A helical minibinder against a bacterial glyoxalase

The binder covered a patch of β-strands and adjoining loops on a bacterial glyoxalase, a surface that mixed aromatic and sulfur-containing side chains with polar ones. Every structure and binding effect described here was computed, not measured.

Target sequence: MSSNARAIFKRAVPYADDAMNLPVADVDVAIPYYEKTFGFRVVSRQEAPHKSVILARDQIKIGLAENSGDPSQEGCYFEVDNVEAAFAEIKGKQPGGGDIEINKHGESTSRVFFVVAPDGLCYMIGQPQPG

Starting binder, 68 residues: SRFRELLEMLLRVLRELFGIDDEDAEDIYERYWIRFNMFIARIYYAGEPDDEEELEEAMIEFLRRVLQ

Computed backbone of the complex, before any changes:
Amino acid sequence: MSSNARAIFKRAVPYADDAMNLPVADVDVAIPYYEKTFGFRVVSRQEAPHKSVILARDQIKIGLAENSGDPSQEGCYFEVDNVEAAFAEIKGKQPGGGDIEINKHGESTSRVFFVVAPDGLCYMIGQPQPG
Amino acid sequence: SRFRELLEMLLRVLRELFGIDDEDAEDIYERYWIRFNMFIARIYYAGEPDDEEELEEAMIEFLRRVLQ
């Protein structure tokens, strides 16, 4: 078993709003968490109309913005190619939350887990199952 | 598990309080399963309301926003 194979983040689906404008209180405070926990890197920064940053990993980008939004009403689903590898990588750095759960939705099934960031943004990380 | 109990409660609210039949409720869940699960995750991992009535009101409010 390759316990250290790195998952590939394939797509990001926002919970409510644009995945490029996820609300945070302080972009500079948030960046280290996203770099360490999810392996994102900063690819651009903006100061207007509000301080914001674009983060990238693999095939996805997200944006964090000081846009006065409510993080408890926002978040993102990250589709990955290997949810167990993502879980090992991410949960080894942020204990707590839950285990990988099976989610049946219509005729499809996904395996998912959750991470809640310090600002309250909730992320679901999942792998669709053949079926 | 408590996560699944909360999700089932949300689906019951959809059917019973919004008057959605089983077939339409299944279609709604298939369409919005990401939003449904992320809403439940916030309740489950960030702390449930102690009051069942408060929990139900939060579910009703969520569903109103999703179904607009």

The starting binder served as the first lead and made most of its contacts through its second helix. Below, replaced residues always belong to the binder, and the residues they touched belong to the target.

1. The first mutant combined Y29Q, M38Y, A41E and R42S, all in helix 2. Tyr29 had hydrogen-bonded to Asn103, Met38 had nestled among Tyr15, Gly75, Cys76, Cys122 and Met124, Ala41 had touched Phe114, and Arg42 had bonded to the Ser72 backbone. I'd call this set a predicted loser for binding. No reliable pose emerged, perhaps because a bulky ring and a charge had been placed against mostly nonpolar surface.

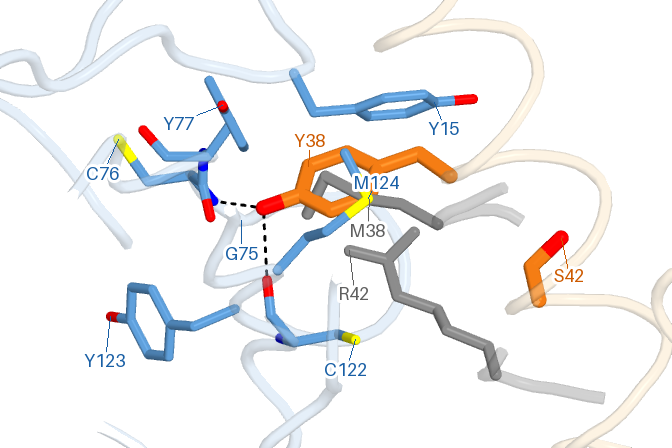
M38Y and R42S near target Tyr15, Cys76 and Met124, with old side chains gray, new ones orange and target residues blue. Only one of the repeated predictions is pictured each time, with dashes for its possible hydrogen bonds; some don't hold up in repeat predictions, and the text doesn't count them.

2. Next came R35D, M38L, F39I and R65T. Arg35 had bonded to the Tyr15 backbone, Met38 had lain between Tyr15 and Met124, Phe39 had grazed Tyr15, and Arg65 in helix 3 had hydrogen-bonded to Gln73. With these present, the binder's hold was predicted to loosen greatly. The mutant could not be placed confidently, and no single replacement could be blamed.

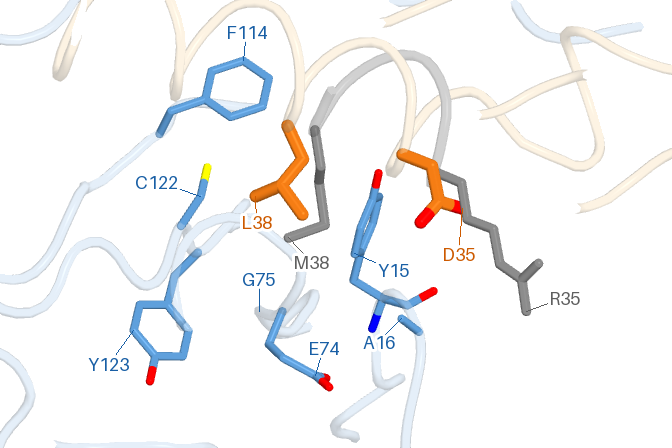
M38L and R35D, overlaid on the earlier pose near target Tyr15, Gly75 and Cys122.

3. R35D was then paired with A46G. Arg35 had rested on Tyr15 and bonded to its backbone, while Ala46 had no lasting contact. With both made, binding was expected to be better, and the mutant became the current lead. Asp35 only brushed Tyr15, but binder Arg42 gained a hydrogen bond to that residue and binder Asn37 reached Met124. The helix may have settled differently, through either replacement.

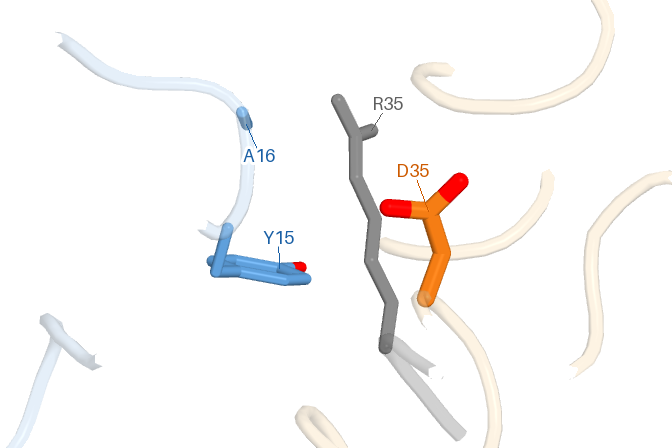
R35D beside target Tyr15 and Ala16.

4. W33Q and A41L altered two residues facing the strands. Trp33 had spanned Tyr77, Asn103, His105, Ser110, Val112 and Met124, hydrogen-bonding to His105, and Ala41 had met Phe114. This mutant was modelled to bind far worse. It had no dependable pose. Glutamine probably could not replace the broad indole ring, though Leu41 may have contributed.

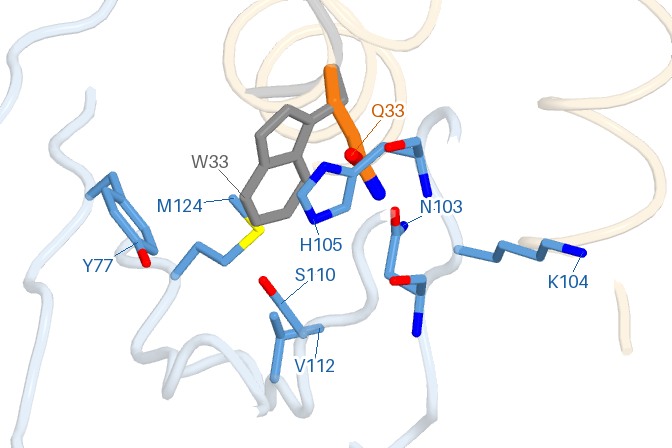
W33Q, overlaid on the earlier pose among target Tyr77, His105 and Val112.

5. N37S and M38I changed neighbors in mid-helix. Asn37 had bonded to Asn103 and touched Met124, and Met38 had contacted Tyr15, Gly75, Cys76 and Met124. The predicted change in binding was essentially none, so the current lead stayed. Ser37 kept the hydrogen bond and Ile38 occupied much the same hollow, although binder Arg42 lost Tyr15 and Gln73. Both replacements apparently preserved the local chemistry.

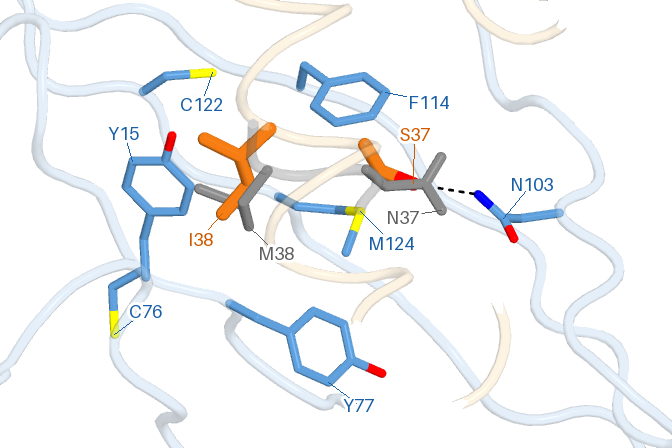
M38I and N37S near target Cys76, Asn103 and Met124.

6. This mutant carried Y29F, I34V, F39W and F62R. Tyr29 had bonded to Asn103, Ile34 had leaned on Tyr77 and Met124, and Phe39 had met Tyr15, which Phe62 only grazed. I'd call the combination a heavy loser for predicted binding. No convincing complex formed, leaving the missing hydroxyl, altered packing and new charge as possible causes.

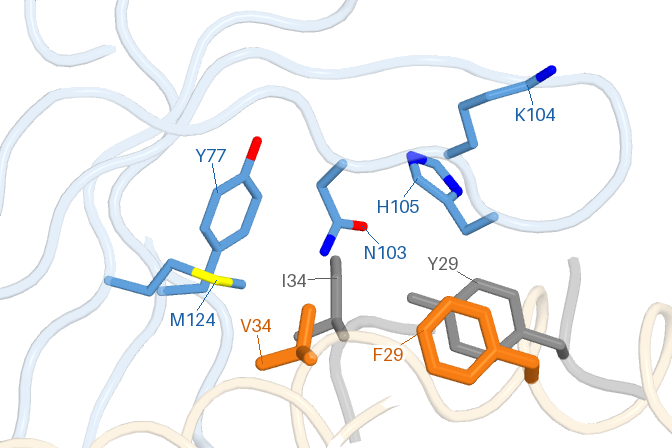
I34V and Y29F near target Tyr77, Asn103 and His105.

7. I34V returned with N37I. Ile34 had touched Tyr77, Asn37 had bonded to Asn103, and both had met Met124. With this pair present, the computed hold loosened sharply. The pose was uncertain, but valine has less reach and an isoleucine side chain cannot hydrogen-bond, so either could have mattered.

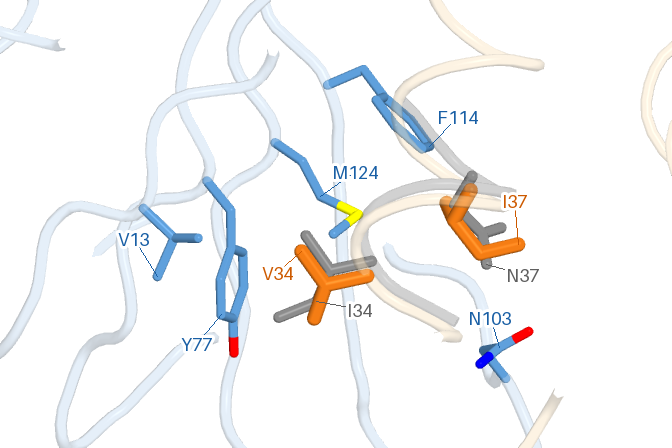
N37I and I34V near target Tyr77, Asn103 and Met124.

8. Y29L and A41L introduced two leucines. Tyr29 had engaged Asn103 and His105, and Ala41 had sat against Phe114. Once these were made, binding was predicted to be poorer. Leu29 kept His105 but lost the Asn103 bond, while Leu41 reached Phe114, Cys122 and Tyr123. Binder Trp33 lost its His105 bond and Val112 contact, suggesting that bulk at position 41 might have shifted the helix.

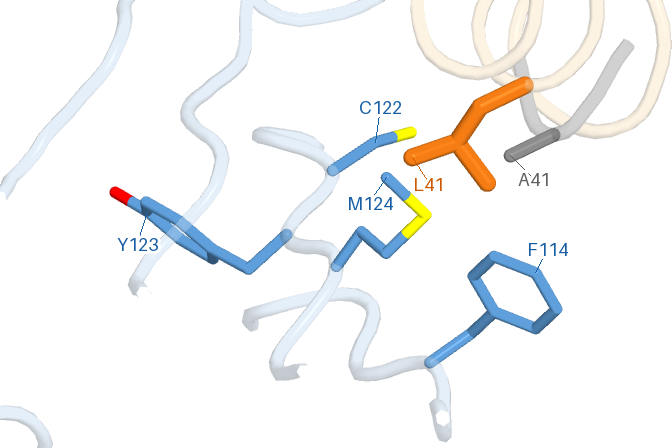
A41L against target Phe114, Cys122 and Tyr123.

9. N37K, A41I, R42V and R65K came together. Asn37 had bonded to Asn103, Ala41 had touched Phe114, and Arg42 had bonded to Tyr15, which Arg65 skimmed. The mutant bound far worse in the prediction. Without a trustworthy pose, crowding at positions 37 and 41 was only a guess at the cause.

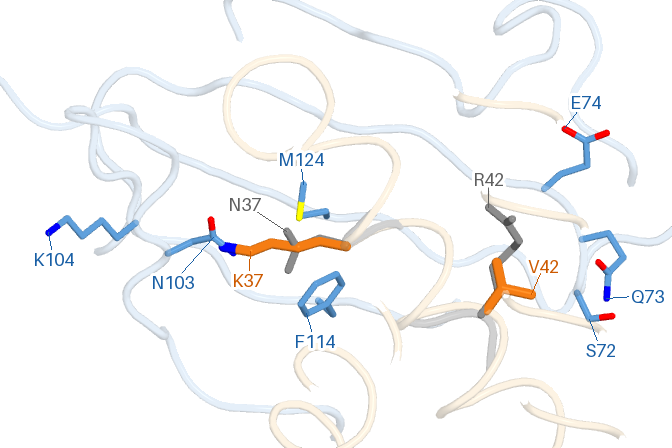
R42V and N37K, overlaid on the earlier pose near target Gln73, Asn103 and Phe114.

10. R42I was combined with F62M. Arg42 had lain against the loop residues Tyr15, Gln73 and Glu74, hydrogen-bonding to Tyr15, which Phe62 lightly touched. The predicted change in binding was a large increase, making this the current lead. Ile42 kept those neighbors without the bond, Met62 stayed marginal, and binder Met38 gained Cys122. A compact nonpolar side chain probably suited this spot better than a flexible charged one, although R42I was not tested alone.

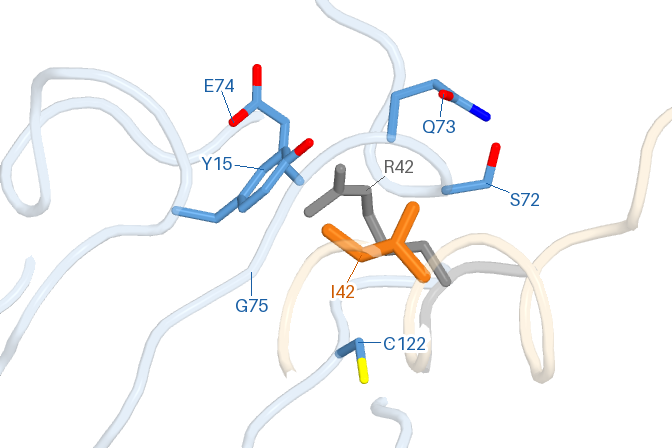
R42I among target Tyr15, Gln73 and Glu74.

11. F39K and R65Y both concerned target Tyr15, which Phe39 had pressed against and Arg65 had hydrogen-bonded to. I'd call this pair a predicted loser by a wide margin. Lys39 still reached Tyr15, but Tyr65 made no persistent contact. Losing the aromatic ring at 39, the hydrogen bond, or both may have been responsible.

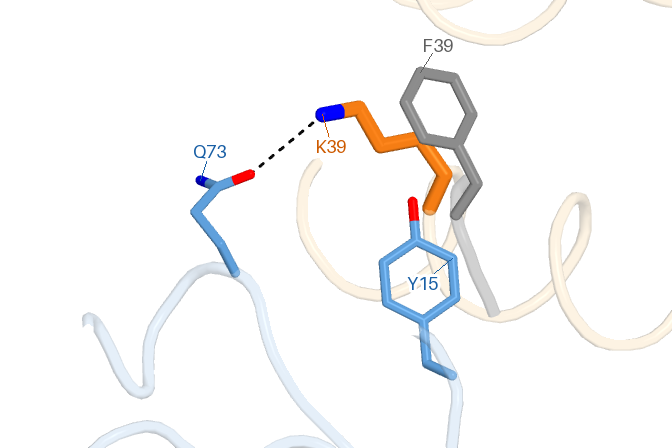
F39K beside target Tyr15 and Gln73.

12. The next mutant held F3V, E26L, F39I and G46Y. Phe3 in helix 1 had met Phe114 and Phe39 had met Tyr15, while Glu26 and Gly46 had brushed Gly106 and Ser72, respectively. With these in place, the hold was expected to loosen severely. No pose was credible, possibly because two ring-to-ring contacts had been removed at once.

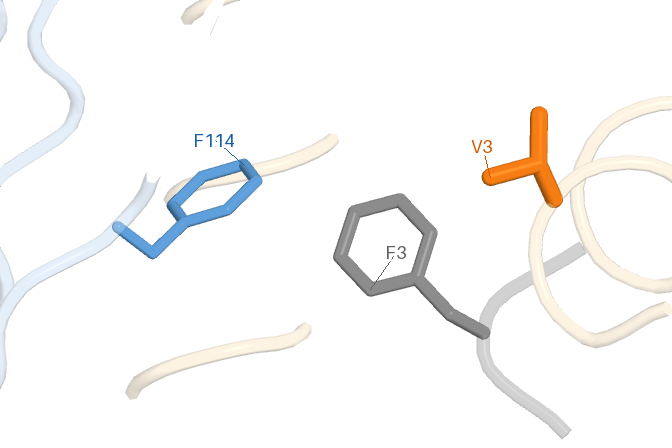
F3V, overlaid on the earlier pose beside target Phe114.

13. E30D accompanied the reversal I42R. Glu30 had touched His105 and Gly106, and Ile42 had contacted Tyr15, Gln73 and Glu74. With both made, computed binding was far poorer. Asp30 kept the same partners, while Arg42 bonded to the Ser72 backbone and binder Phe39 lost Tyr15. Arginine seemed the likelier cause, its new bond perhaps failing to repay the disturbed packing.

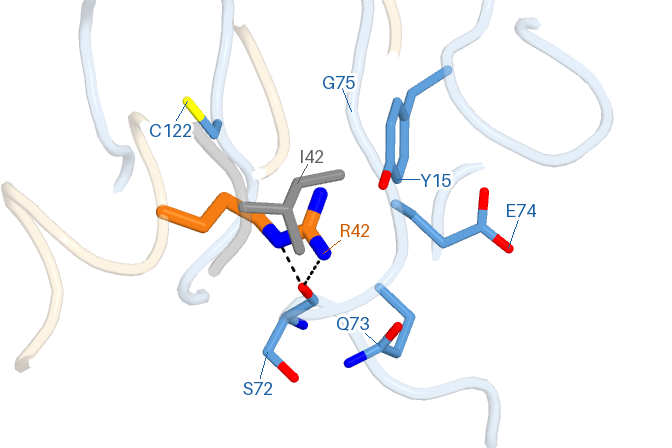
I42R near target Tyr15, Ser72 and Gln73.

14. E30D reappeared with D35R, M38I and A41G. Glu30 had touched His105 and Gly106, Asp35 had grazed Tyr15, Met38 had filled the hollow by Cys76, and Ala41 had met Phe114. This mutant was predicted to bind better and became the current lead. Asp30 kept its partners, Arg35 rested on Tyr15, Ile38 traded Cys122 for Tyr77, and Gly41 scarcely reached the target. Binder Ile34 gained Val13, so the helix may have seated more closely, though the credit could not be divided.

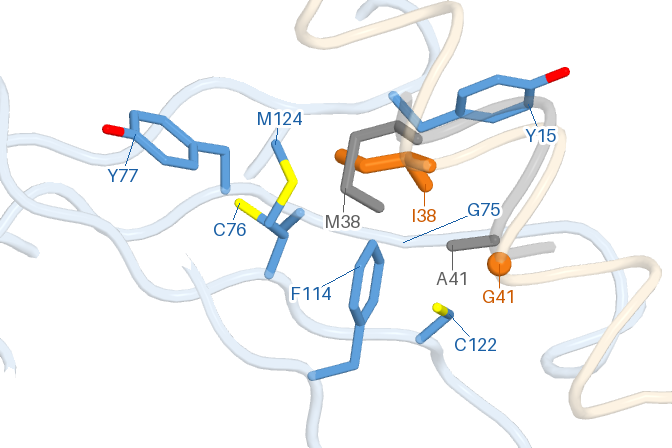
M38I and A41G near target Tyr77, Phe114 and Cys122.

15. D30Q was paired with N37I. Asp30 had lain against His105 and Gly106, and Asn37 had hydrogen-bonded to Asn103. The modelled change in binding was a large decrease. Gln30 kept both contacts, whereas Ile37 touched Asn103 without bonding. Binder Trp33 also lost Asn103, and binder Ile34 lost Met124. Together with mutant 7, this suggested that target Asn103 needed a polar partner at position 37.

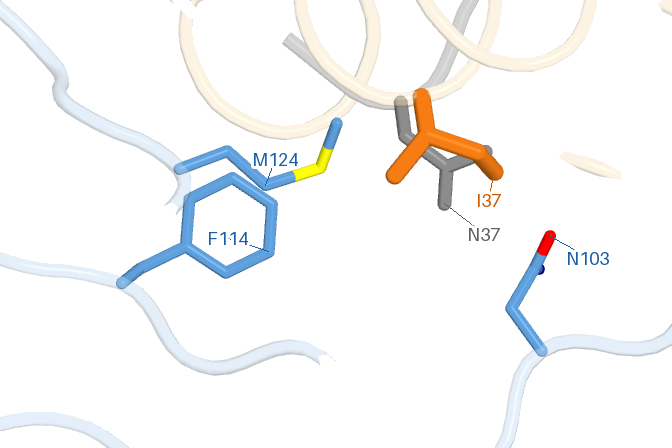
N37I among target Asn103, Phe114 and Met124.

16. F3D and Y29M replaced two aromatics. Phe3 had rested on Phe114, and Tyr29 had bonded to Asn103 while touching His105. I'd call these a major loser for predicted binding. Neither new residue held a steady contact, and gains elsewhere, including a bond from binder Asp30 to the Gly106 backbone, apparently did not compensate.

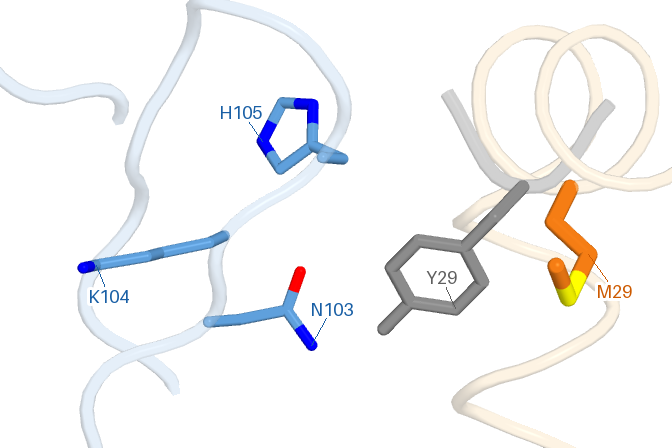
Y29M near target Asn103, Lys104 and His105.

17. L11F was combined with R35E. Leu11 in helix 1 had no stable target contact, and Arg35 had lain on Tyr15. With both present, the hold was predicted to stay about the same, and the current lead was kept. Phe11 likewise found no partner, Glu35 only skimmed Tyr15, and binder Arg65 gained a hydrogen bond to that tyrosine. Charge at position 35 seemed to matter little.

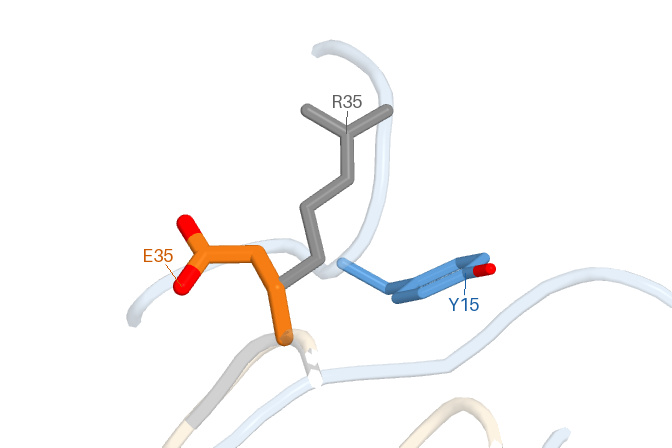
R35E beside target Tyr15.

The best design was mutant 14, which had a confidently modelled interface and was predicted to bind far better than the start. It carried E30D, M38I, A41G, R42I, A46G and F62M, with position 35 restored to arginine.

Final binder: SRFRELLEMLLRVLRELFGIDDEDAEDIYDRYWIRFNIFIGIIYYGGEPDDEEELEEAMIEMLRRVLQ

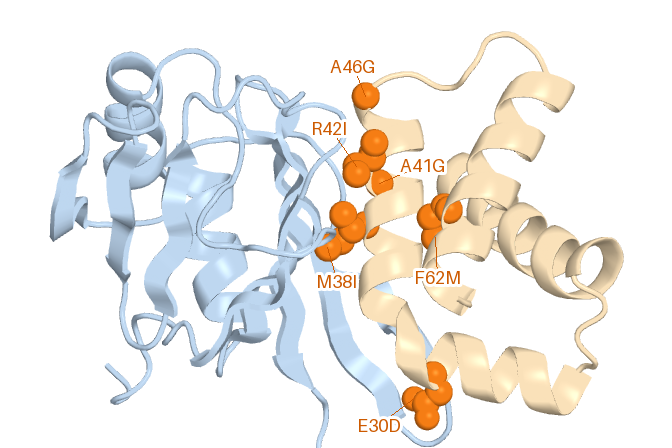
The whole final complex, with the target pale blue, the binder pale orange and side chains that differ from the start as orange spheres.

Although replacements were never tested singly, the predictions favored a helix anchored on the target's strands by Trp33, with Tyr29 and a small polar residue at 37, asparagine or serine, hydrogen-bonding to target Asn103. They favored nonpolar packing from binder Ile34, methionine or isoleucine at 38, and isoleucine over arginine at 42. Aromatic rings completed the interface, with binder Phe3 and Tyr45 on target Phe114 and binder Phe39 on target Tyr15. Position 41 did best as alanine or glycine, while 35 accepted either charge. The predictions argued against enlarging 41, placing isoleucine or lysine at 37, or removing the rings at 3, 29, 33 and 39.